Student: The target is a toxin co-regulated pilus biosynthesis Q family protein from Xanthomonadaceae.

Its sequence: MNRLSDVTHAIPLQQTHVYQSSPTDSTLKGLLTRWAKDGGMTLSYLHPNDYTLYVPVGDIRTTSIVEAAAELSRAYAGQGVVVSVEKSRIIVSVAGGSTDVEPLPAAGIAPMSPTPAR

The starting antibody Fv: VH: EVQLVQSGAEVKKPGSSVKVSCKASGYTSLYYFMHWVRQAPGQGLEWIGEIFVSADYAKYNQKFKDRATLTVDKSTSTAYMELSSLRSEDTAVYYCARFPFRPGRLGLDVWGQGTLVTVSS VL: DIQMTQSPSSVSASVGDRVTITCKASQSIYNYYAWYQQKPGKSPKLLIYKAPGSQSGVPSRFSDSGSGTDFTLTISSLQPEDFATYFCQQLGLKSWTFGGGTKVEIK

Predicted starting complex, target first:
């Protein structure tokens, strides 16, 4: 004779992922590879350089991949890096394609990250 | 060249709302943040928030989080800042300013002309 | 939030004087800061700082120095067009906090 509980409990059908850096992350590409894997997404890394993580990346903590991508884009904007989300795909691309008409100074702004990663 | 042109001055009563517009021209990239900054008479600059134009993502100074709303209309290249529950201390010049995605460029490189918002009874 | 303490609040100076403006962050902001110039009745203007501001038109008499928490804007020989208010800003570590401003006036 089967007995069922007298009460029901909610079982979440979808778990919330928190996007943040981990001590094991060392580069932007590595971080995004982990975020894509953990979130069931793919990564299209179309930028020619990788970059080391630095302090502003450690401040990112959110359940929204769109917010996380925007925060990474802000952190690496001085390197011309855009992180965007399309459906289930994270895309890393070079900003300022054919539409940026202002020449950039050769010097005058400190780099936002210390060194491109290999 | 990039220009930011803001809507005209406004006079508002306490408790009402204001919506300031900022139209970008001469710029075709969707990759930038639009910032909003205000300056009360005789005072310094106060950051209100930013919006990532391509993602319609906004982040706010905690002081304004419950009253400010930043939006963008991509089709007209126009950003908006709405501030609700106005008080006399909200009297200020409100600026929009761009943070670009350009290698070697940091800071708010293009500013609107400012919009004076006066809150009085 | 990172607090940006700017000093002095005002300075009276003559054309040709050397003017130094200091900004102090409540925690390290590395090199993520900017300086702005604002003339009365006008919008602030970004001063790109470190080298001659070739594309922004920043004159070579403007220089900055410092890192970590203490930053200095120096005008080596003040010109009539340099009488303005100057602001520092930290760039986006947690928020976009401005310094209180330094008004440079004719003596």
């Amino acid at each position: 004779m089967n007995r069922l509980s007298d009460v029901t409990h909610a079982i979440p059908l979808q778990q919330t992922h928190v996007y943040q850096s981990s001590p094991t992350d060392s580069t932007l590409k590595g971080l995004l590879t982990r975020w894509a894997k953990d979130g069931g997404m793919t990564l299209s890394y179309l930028h020619p350089n990788d970059y080391t993580l630095y302090v502003p990346v450690g401040d990112i903590r959110t359940t929204s991949i769109v917010e996380a991508a925007a925060e990474l884009s802000r952190a690496y904007a001085g390197q011309g890096v855009v992180v965007s989300v399309e459906k289930s795909r994270i895309i890393v691309s070079v900003a300022g394609g054919s539409t940026d008409v202002e020449p950039l100074p050769a010097a005058g702004i400190a780099p936002m990250s210390p060194t491109p990663a290999r | 060249e990039v220009q930011l042109v803001q809507s005209g001055a406004e006079v508002k009563k306490p408790g009402s709302s204001v919506k300031v517009s900022c139209k970008a021209s001469g710029y075709t990239s969707l990759y930038y943040f639009m910032h909003w900054v205000r300056q009360a008479p005789g005072q310094g600059l106060e950051w209100i928030g930013e919006i990532f134009v391509s993602a319609d993502y906004a982040k706010y100074n905690q002081k304004f989080k419950d009253r400010a709303t930043l939006t963008v209309d991509k089709s007209t290249s126009t950003a908006y800042m709405e501030l609700s529950s106005l008080r006399s201390e909200d009297t200020a010049v409100y600026y929009c300013a761009r943070f670009p995605f350009r290698p070697g460029r940091l800071g708010l490189d293009v500013w609107g002309q400012g919009t004076l918002v006066t809150v009085s009874s | 939030d990172i607090q940006m303490t700017q000093s002095p609040s005002s300075v009276s100076a003559s054309v040709g004087d050397r003017v130094t403006i200091t900004c102090k962050a409540s925690q390290s902001i590395y090199n993520y800061y900017a300086w702005y110039q604002q003339k009365p009745g006008k919008s602030p203007k970004l001063l790109i700082y470190k080298a001659p501001g070739s594309q922004s038109g920043v004159p070579s008499r403007f220089s900055d120095s410092g890192s970590g928490t203490d930053f200095t804007l120096t005008i080596s020989s003040l010109q009539p067009e340099d009488f303005a208010t100057y602001f520092c800003q930290q760039l986006g570590l947690k928020s976009w906090t401005f310094g209180g401003g330094t008004k440079v006036e004719i003596k």

Tutor: Every structure and binding effect here is a computer prediction, not a measurement.

Student: Numbering each chain sequentially, take light-chain tryptophan 96 to threonine. Is binding diminished in this variant?

Tutor: No, it is predicted to be enhanced. Trp96, in CDR-L3, rests against the target's Arg74, which threonine only grazes. The antibody repositions: heavy-chain Tyr31 gains contact with target Ala95, heavy-chain Tyr57 with target Val66, and light-chain Leu93 with target Ile60. Heavy-chain Phe99 leaves target Ala77, and heavy-chain Lys59 no longer sits near the like charge of Arg74. Removing the bulky ring may let the whole interface settle better. This variant becomes the parent, the design on which further replacements are made.

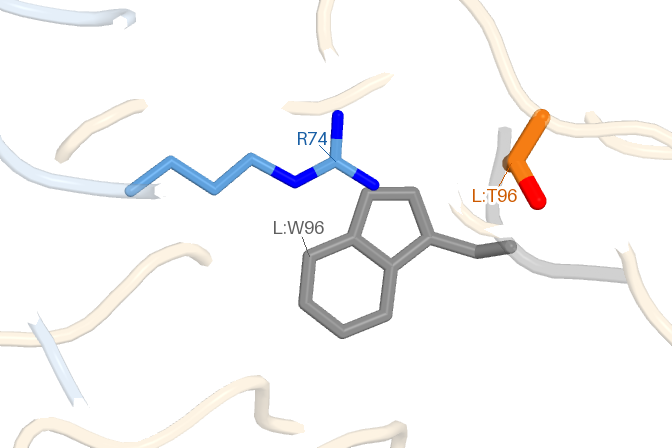
Light-chain tryptophan 96 to threonine beside target Arg74, with the old side chain gray, the new one orange and the target blue. Here and below, any dashes link polar atoms that lie close in one sampled model; only those that persist from model to model count as bonds in the text.

Student: Does binding get worse or better with heavy-chain tyrosine 57 to lysine?

Tutor: Far worse, most likely. In CDR-H2, Tyr57 lies against Val66, Glu67 and Ala70 on a target helix. The variant cannot be placed reliably, so its contacts are unknown. A positive charge might seem suited to Glu67, but a thin, flexible lysine probably cannot cover the valine and alanine as a ring does. Tyrosine stays.

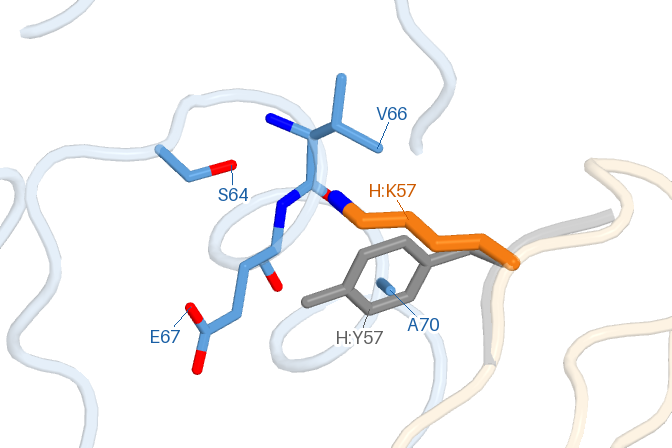
Heavy-chain tyrosine 57 to lysine, overlaid on the parent's pose, with target Ser64, Val66, Glu67 and Ala70.

Student: What is the expected outcome of light-chain tyrosine 30 to isoleucine?

Tutor: Probably unchanged binding. This CDR-L1 tyrosine touches target Val55. In a shifted pose, isoleucine reaches both Val55 and its neighbor Pro56, light-chain Tyr32 hydrogen-bonds to the backbone of target Ala75, and light-chain Pro52 meets target Met112. Either side chain seems adequate for this nonpolar patch, and the added contacts bring no clear benefit. The parent keeps tyrosine.

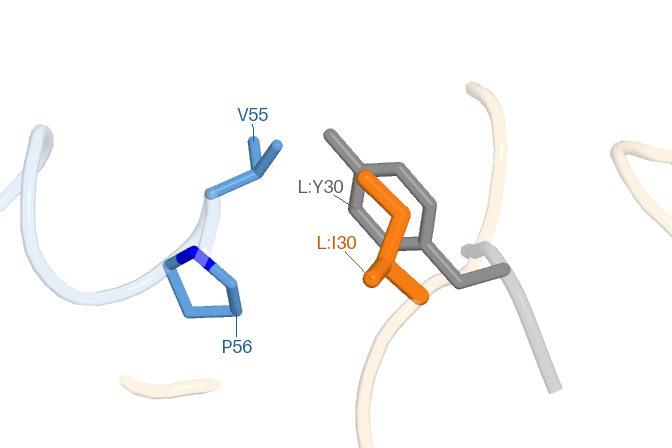
Light-chain tyrosine 30 to isoleucine near target Val55 and Pro56, with the parent overlaid on the variant's pose.

Student: Does heavy-chain phenylalanine 101 to arginine lose or gain affinity relative to the parent?

Tutor: It loses a great deal of predicted affinity. Phe101, in CDR-H3, covers target Ser73, Ala77, Val81, Val82 and Ala95, a largely nonpolar surface. No dependable binding arrangement emerges with arginine. Burying its charge there would presumably strip away water with little compensation, and the replacement is dropped.

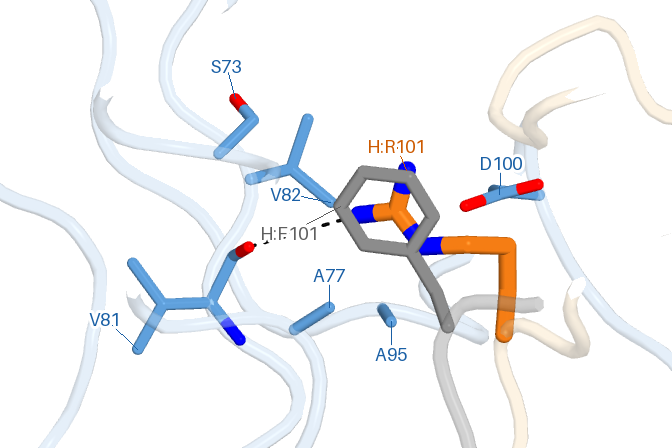
Heavy-chain phenylalanine 101 to arginine among target Ser73, Ala77, Val81, Val82, Ala95 and Asp100.

Student: Would you label heavy-chain threonine 28 to isoleucine a gain, a loss or neutral?

Tutor: Neutral, as modelled. Thr28, in CDR-H1, only brushes target Asp100, and isoleucine has no lasting contact. Elsewhere, heavy-chain Phe33 meets target Ser73, while heavy-chain Arg98 and Arg102 form salt bridges with target Asp100 and Glu102, respectively. These bring no net advantage, and position 28 looks peripheral. Threonine remains.

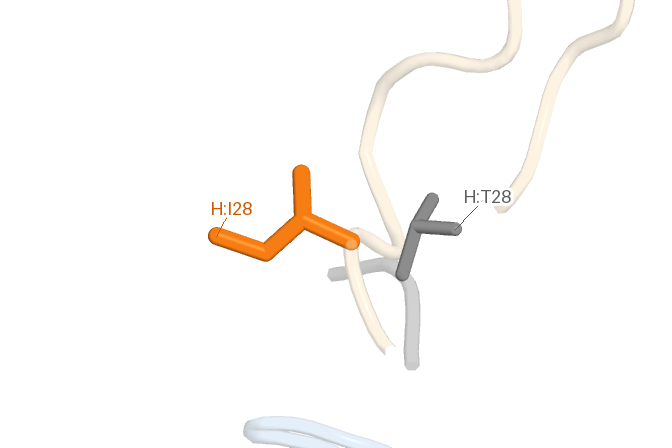
Heavy-chain threonine 28 to isoleucine, with the parent overlaid on the variant's pose and no target residue near enough to draw.

Student: How does binding shift, if at all, with light-chain leucine 91 to phenylalanine?

Tutor: It shifts downward in the prediction. Both residues make only glancing contact with target Arg74. However, light-chain Lys94, in the same CDR-L3 loop, loses its salt bridge with target Glu67 and gains a hydrogen bond to the backbone of target Asp59. The larger ring may disturb the loop enough to force a poor trade. Leucine is retained.

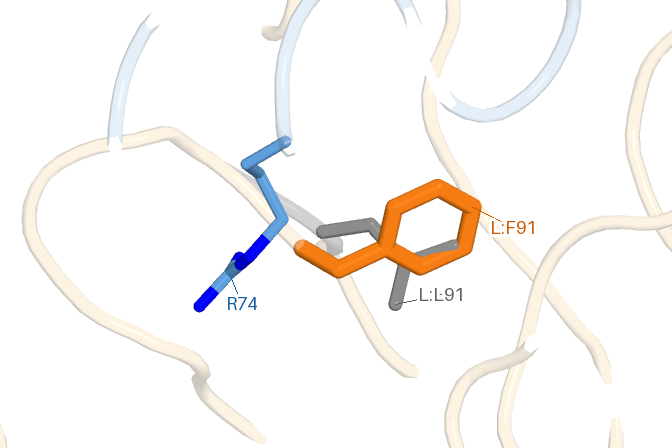
Light-chain leucine 91 to phenylalanine beside target Arg74, with the parent overlaid on the variant's pose.

Student: Is binding diminished with light-chain lysine 94 to histidine?

Tutor: Yes, predicted binding is greatly diminished. In the parent, Lys94 forms salt bridges with the target helix's Glu67 and Glu71 and lies against the latter. The variant yields no trustworthy pose. Histidine is shorter and mostly uncharged at neutral pH, so it probably cannot serve this acidic pair. Lysine stays.

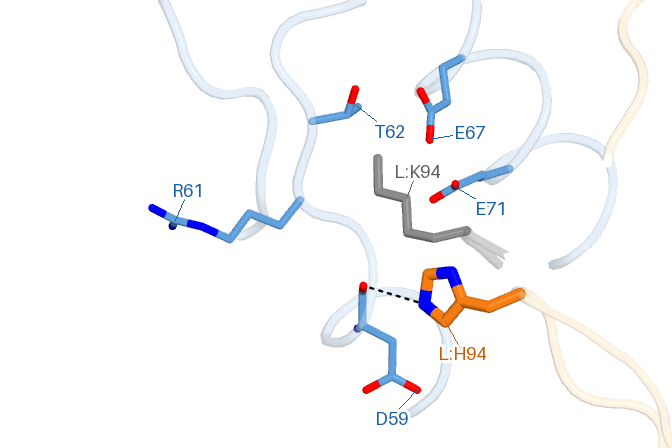
Light-chain lysine 94 to histidine with target Asp59, Arg61, Thr62, Glu67 and Glu71.

Student: Is binding worse or better with heavy-chain phenylalanine 99 to glutamate?

Tutor: Much worse, by the prediction. Phe99, in CDR-H3, leans on target Arg74, and the variant's placement is too uncertain to read. Glutamate might look like a natural partner for arginine, but heavy-chain Glu50 already plays that role in the starting design. Another acid may crowd negative charges together while removing an aromatic face, which suits arginine well. The parent keeps phenylalanine.

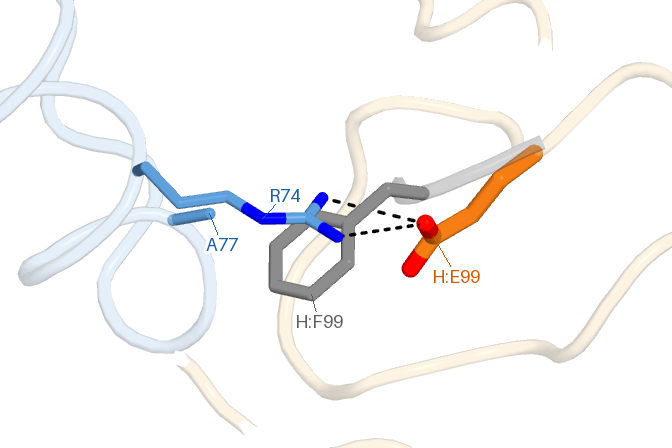
Heavy-chain phenylalanine 99 to glutamate near target Arg74 and Ala77.

Student: What outcome is expected for heavy-chain arginine 102 to leucine?

Tutor: Probably improved binding. The pose shifts, but both residues at this CDR-H3 position only skim target Ala77 and Gly78, so the contacts do not explain the gain. Shedding a long, charged side chain may help the loop settle. This variant is the new parent, carrying heavy-chain Leu102 along with light-chain Thr96.

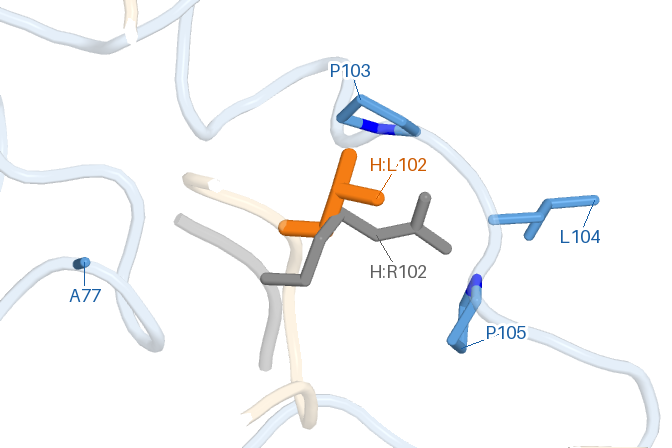
Heavy-chain arginine 102 to leucine with target Ala77, Pro103, Leu104 and Pro105.

Student: Does heavy-chain arginine 105 to leucine lose or gain affinity against that parent?

Tutor: Neither gain nor loss is predicted. Arginine and leucine alike hardly reach target Gly78, although the pose moves. Evidently, removing an arginine does not help everywhere in CDR-H3. Arg105 stays.

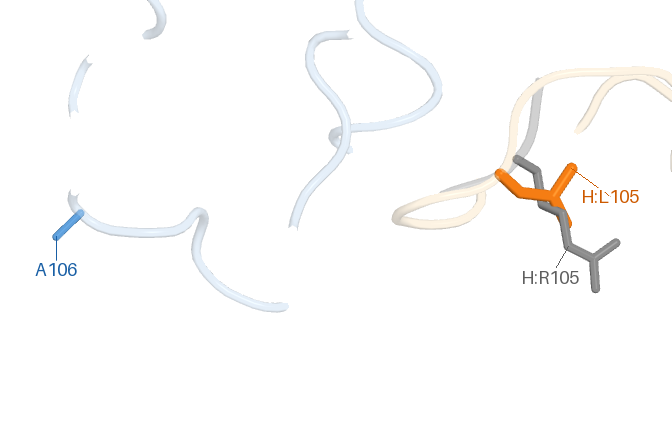
Heavy-chain arginine 105 to leucine near target Ala106.

Student: Gain, loss or neutral for heavy-chain phenylalanine 101 to isoleucine?

Tutor: A predicted gain. Isoleucine keeps the contacts with target Ala77, Val82 and Ala95, gives up Ser73 and Val81, and adds Gly80. Next door, heavy-chain Leu102 gains a backbone-to-backbone hydrogen bond with target Ala77. Given how arginine fares at 101, the patch seems to favor a nonpolar side chain, and a smaller, branched one may let the loop's backbone draw closer. Ile101 joins the parent.

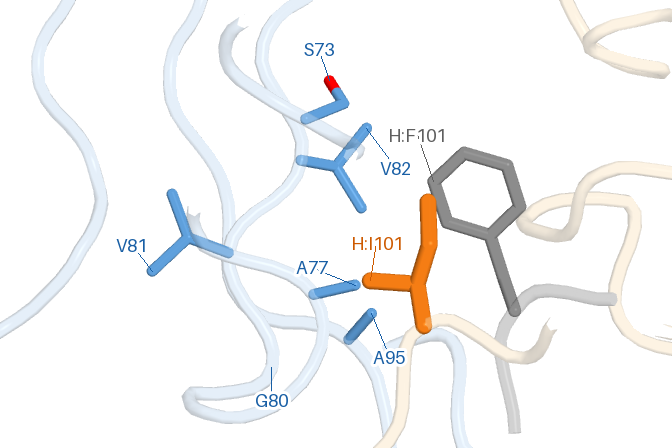
Heavy-chain phenylalanine 101 to isoleucine among target Ser73, Ala77, Gly80, Val81, Val82 and Ala95.

Student: Does binding shift with heavy-chain leucine 102 to serine?

Tutor: Computed binding doesn't shift appreciably. The pose adjusts, but serine keeps the hydrogen bond with target Ala77, which uses only backbone atoms. Since a small polar residue does as well as leucine, the earlier gain here may owe more to losing arginine than to adding a hydrophobic group. The parent retains leucine.

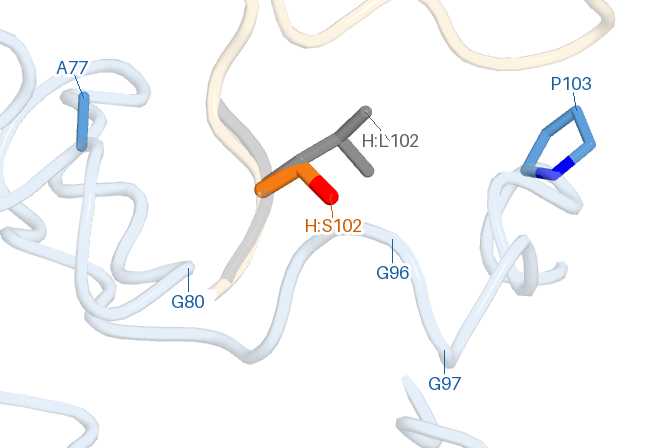
Heavy-chain leucine 102 to serine with target Ala77, Gly80, Gly96, Gly97 and Pro103.

Student: Is binding diminished in the heavy-chain proline 103 to glutamate variant?

Tutor: Yes, sharply, according to the prediction. The proline sits against target Gly80, whereas glutamate finds no stable contact and the pose changes. Proline restricts the backbone, so it may hold CDR-H3 in shape as well as fit closely against glycine. A flexible, charged residue probably does neither. Proline stays.

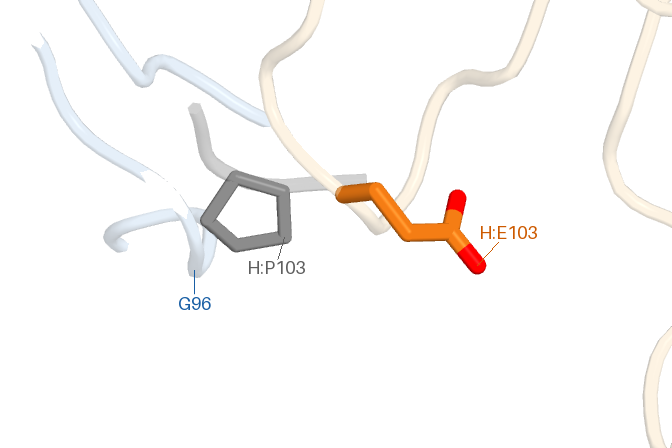
Heavy-chain proline 103 to glutamate near target Gly96, with the parent overlaid on the variant's pose.

Student: Does heavy-chain tyrosine 57 to glutamine make binding worse or better?

Tutor: Worse, most likely. In this parent, Tyr57 covers target Val66, Glu67 and Ala70 and hydrogen-bonds to Glu67. Glutamine merely rests against Glu67. As the pose shifts, heavy-chain Tyr31 leaves target Ala95, and the backbones of light-chain Leu91 and Gly92 lose their hydrogen bonds to target Arg74. Together with the lysine variant, this suggests that the broad ring helps seat the antibody in a way flexible polar side chains cannot. Tyrosine is kept.

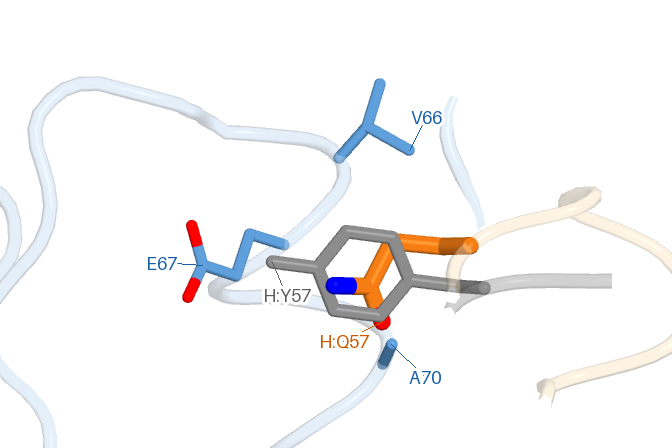
Heavy-chain tyrosine 57 to glutamine beside target Val66, Glu67 and Ala70.

Student: What is the expected outcome of heavy-chain leucine 102 to threonine?

Tutor: Probably unchanged binding. Threonine preserves the backbone hydrogen bond with target Ala77, just as serine does, again suggesting tolerance among these uncharged side chains. Leucine remains.

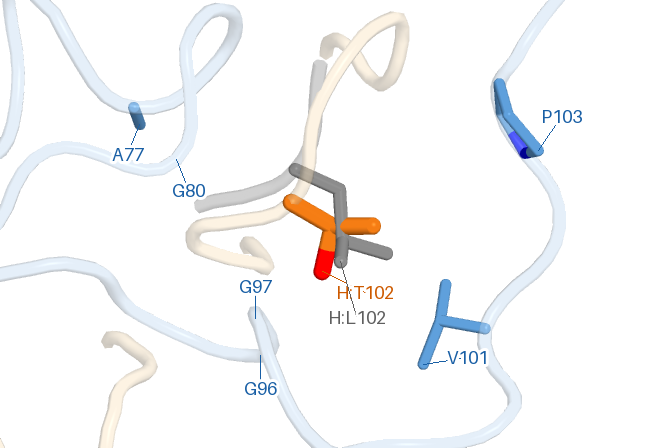
Heavy-chain leucine 102 to threonine with target Ala77, Gly80, Gly96, Gly97, Val101 and Pro103.

Student: Which design ranks best overall?

Tutor: The one combining light-chain tryptophan 96 to threonine, heavy-chain arginine 102 to leucine and heavy-chain phenylalanine 101 to isoleucine. It is predicted to bind far better than the starting design, and its interface is modelled with confidence.

Its sequence: VH: EVQLVQSGAEVKKPGSSVKVSCKASGYTSLYYFMHWVRQAPGQGLEWIGEIFVSADYAKYNQKFKDRATLTVDKSTSTAYMELSSLRSEDTAVYYCARFPILPGRLGLDVWGQGTLVTVSS VL: DIQMTQSPSSVSASVGDRVTITCKASQSIYNYYAWYQQKPGKSPKLLIYKAPGSQSGVPSRFSDSGSGTDFTLTISSLQPEDFATYFCQQLGLKSTTFGGGTKVEIK

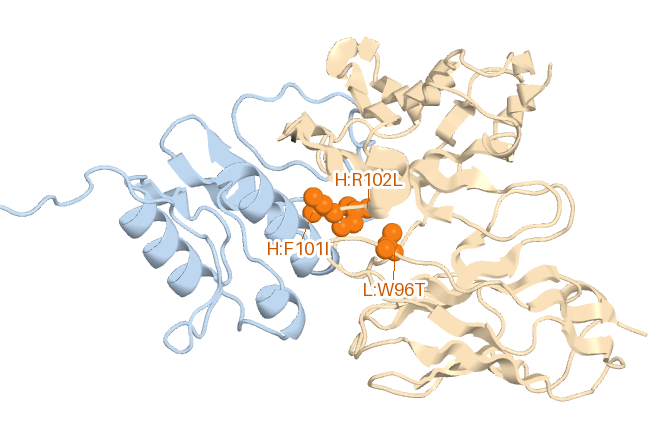
The whole final complex, with the target pale blue, the antibody pale orange and the side chains that differ from the start as orange spheres.

Student: What does this target want from a binder?

Tutor: The predictions favor surrounding target Arg74 with varied partners: a salt bridge from heavy-chain Glu50, the rings of heavy-chain Phe33 and Phe99, and backbone hydrogen bonds from light-chain Leu91 and Gly92. Extra bulk nearby is disfavored, with threonine preferred to tryptophan at light-chain 96 and leucine to phenylalanine at light-chain 91.

Along the same target helix, they favor tyrosine at heavy-chain 57, over target Val66 and Ala70, and positive charge facing target Glu67 and Glu71, supplied by light-chain Lys94 and heavy-chain Lys59. Around target Ala77, Gly80 and Val82, they favor a compact hydrophobic residue at heavy-chain 101, an uncharged one such as leucine, serine or threonine at 102, and proline at 103.

They argue against putting charge at heavy-chain 99, 101 or 103, exchanging the ring of heavy-chain Tyr57 for a flexible polar side chain, or giving up the lysine at light-chain 94.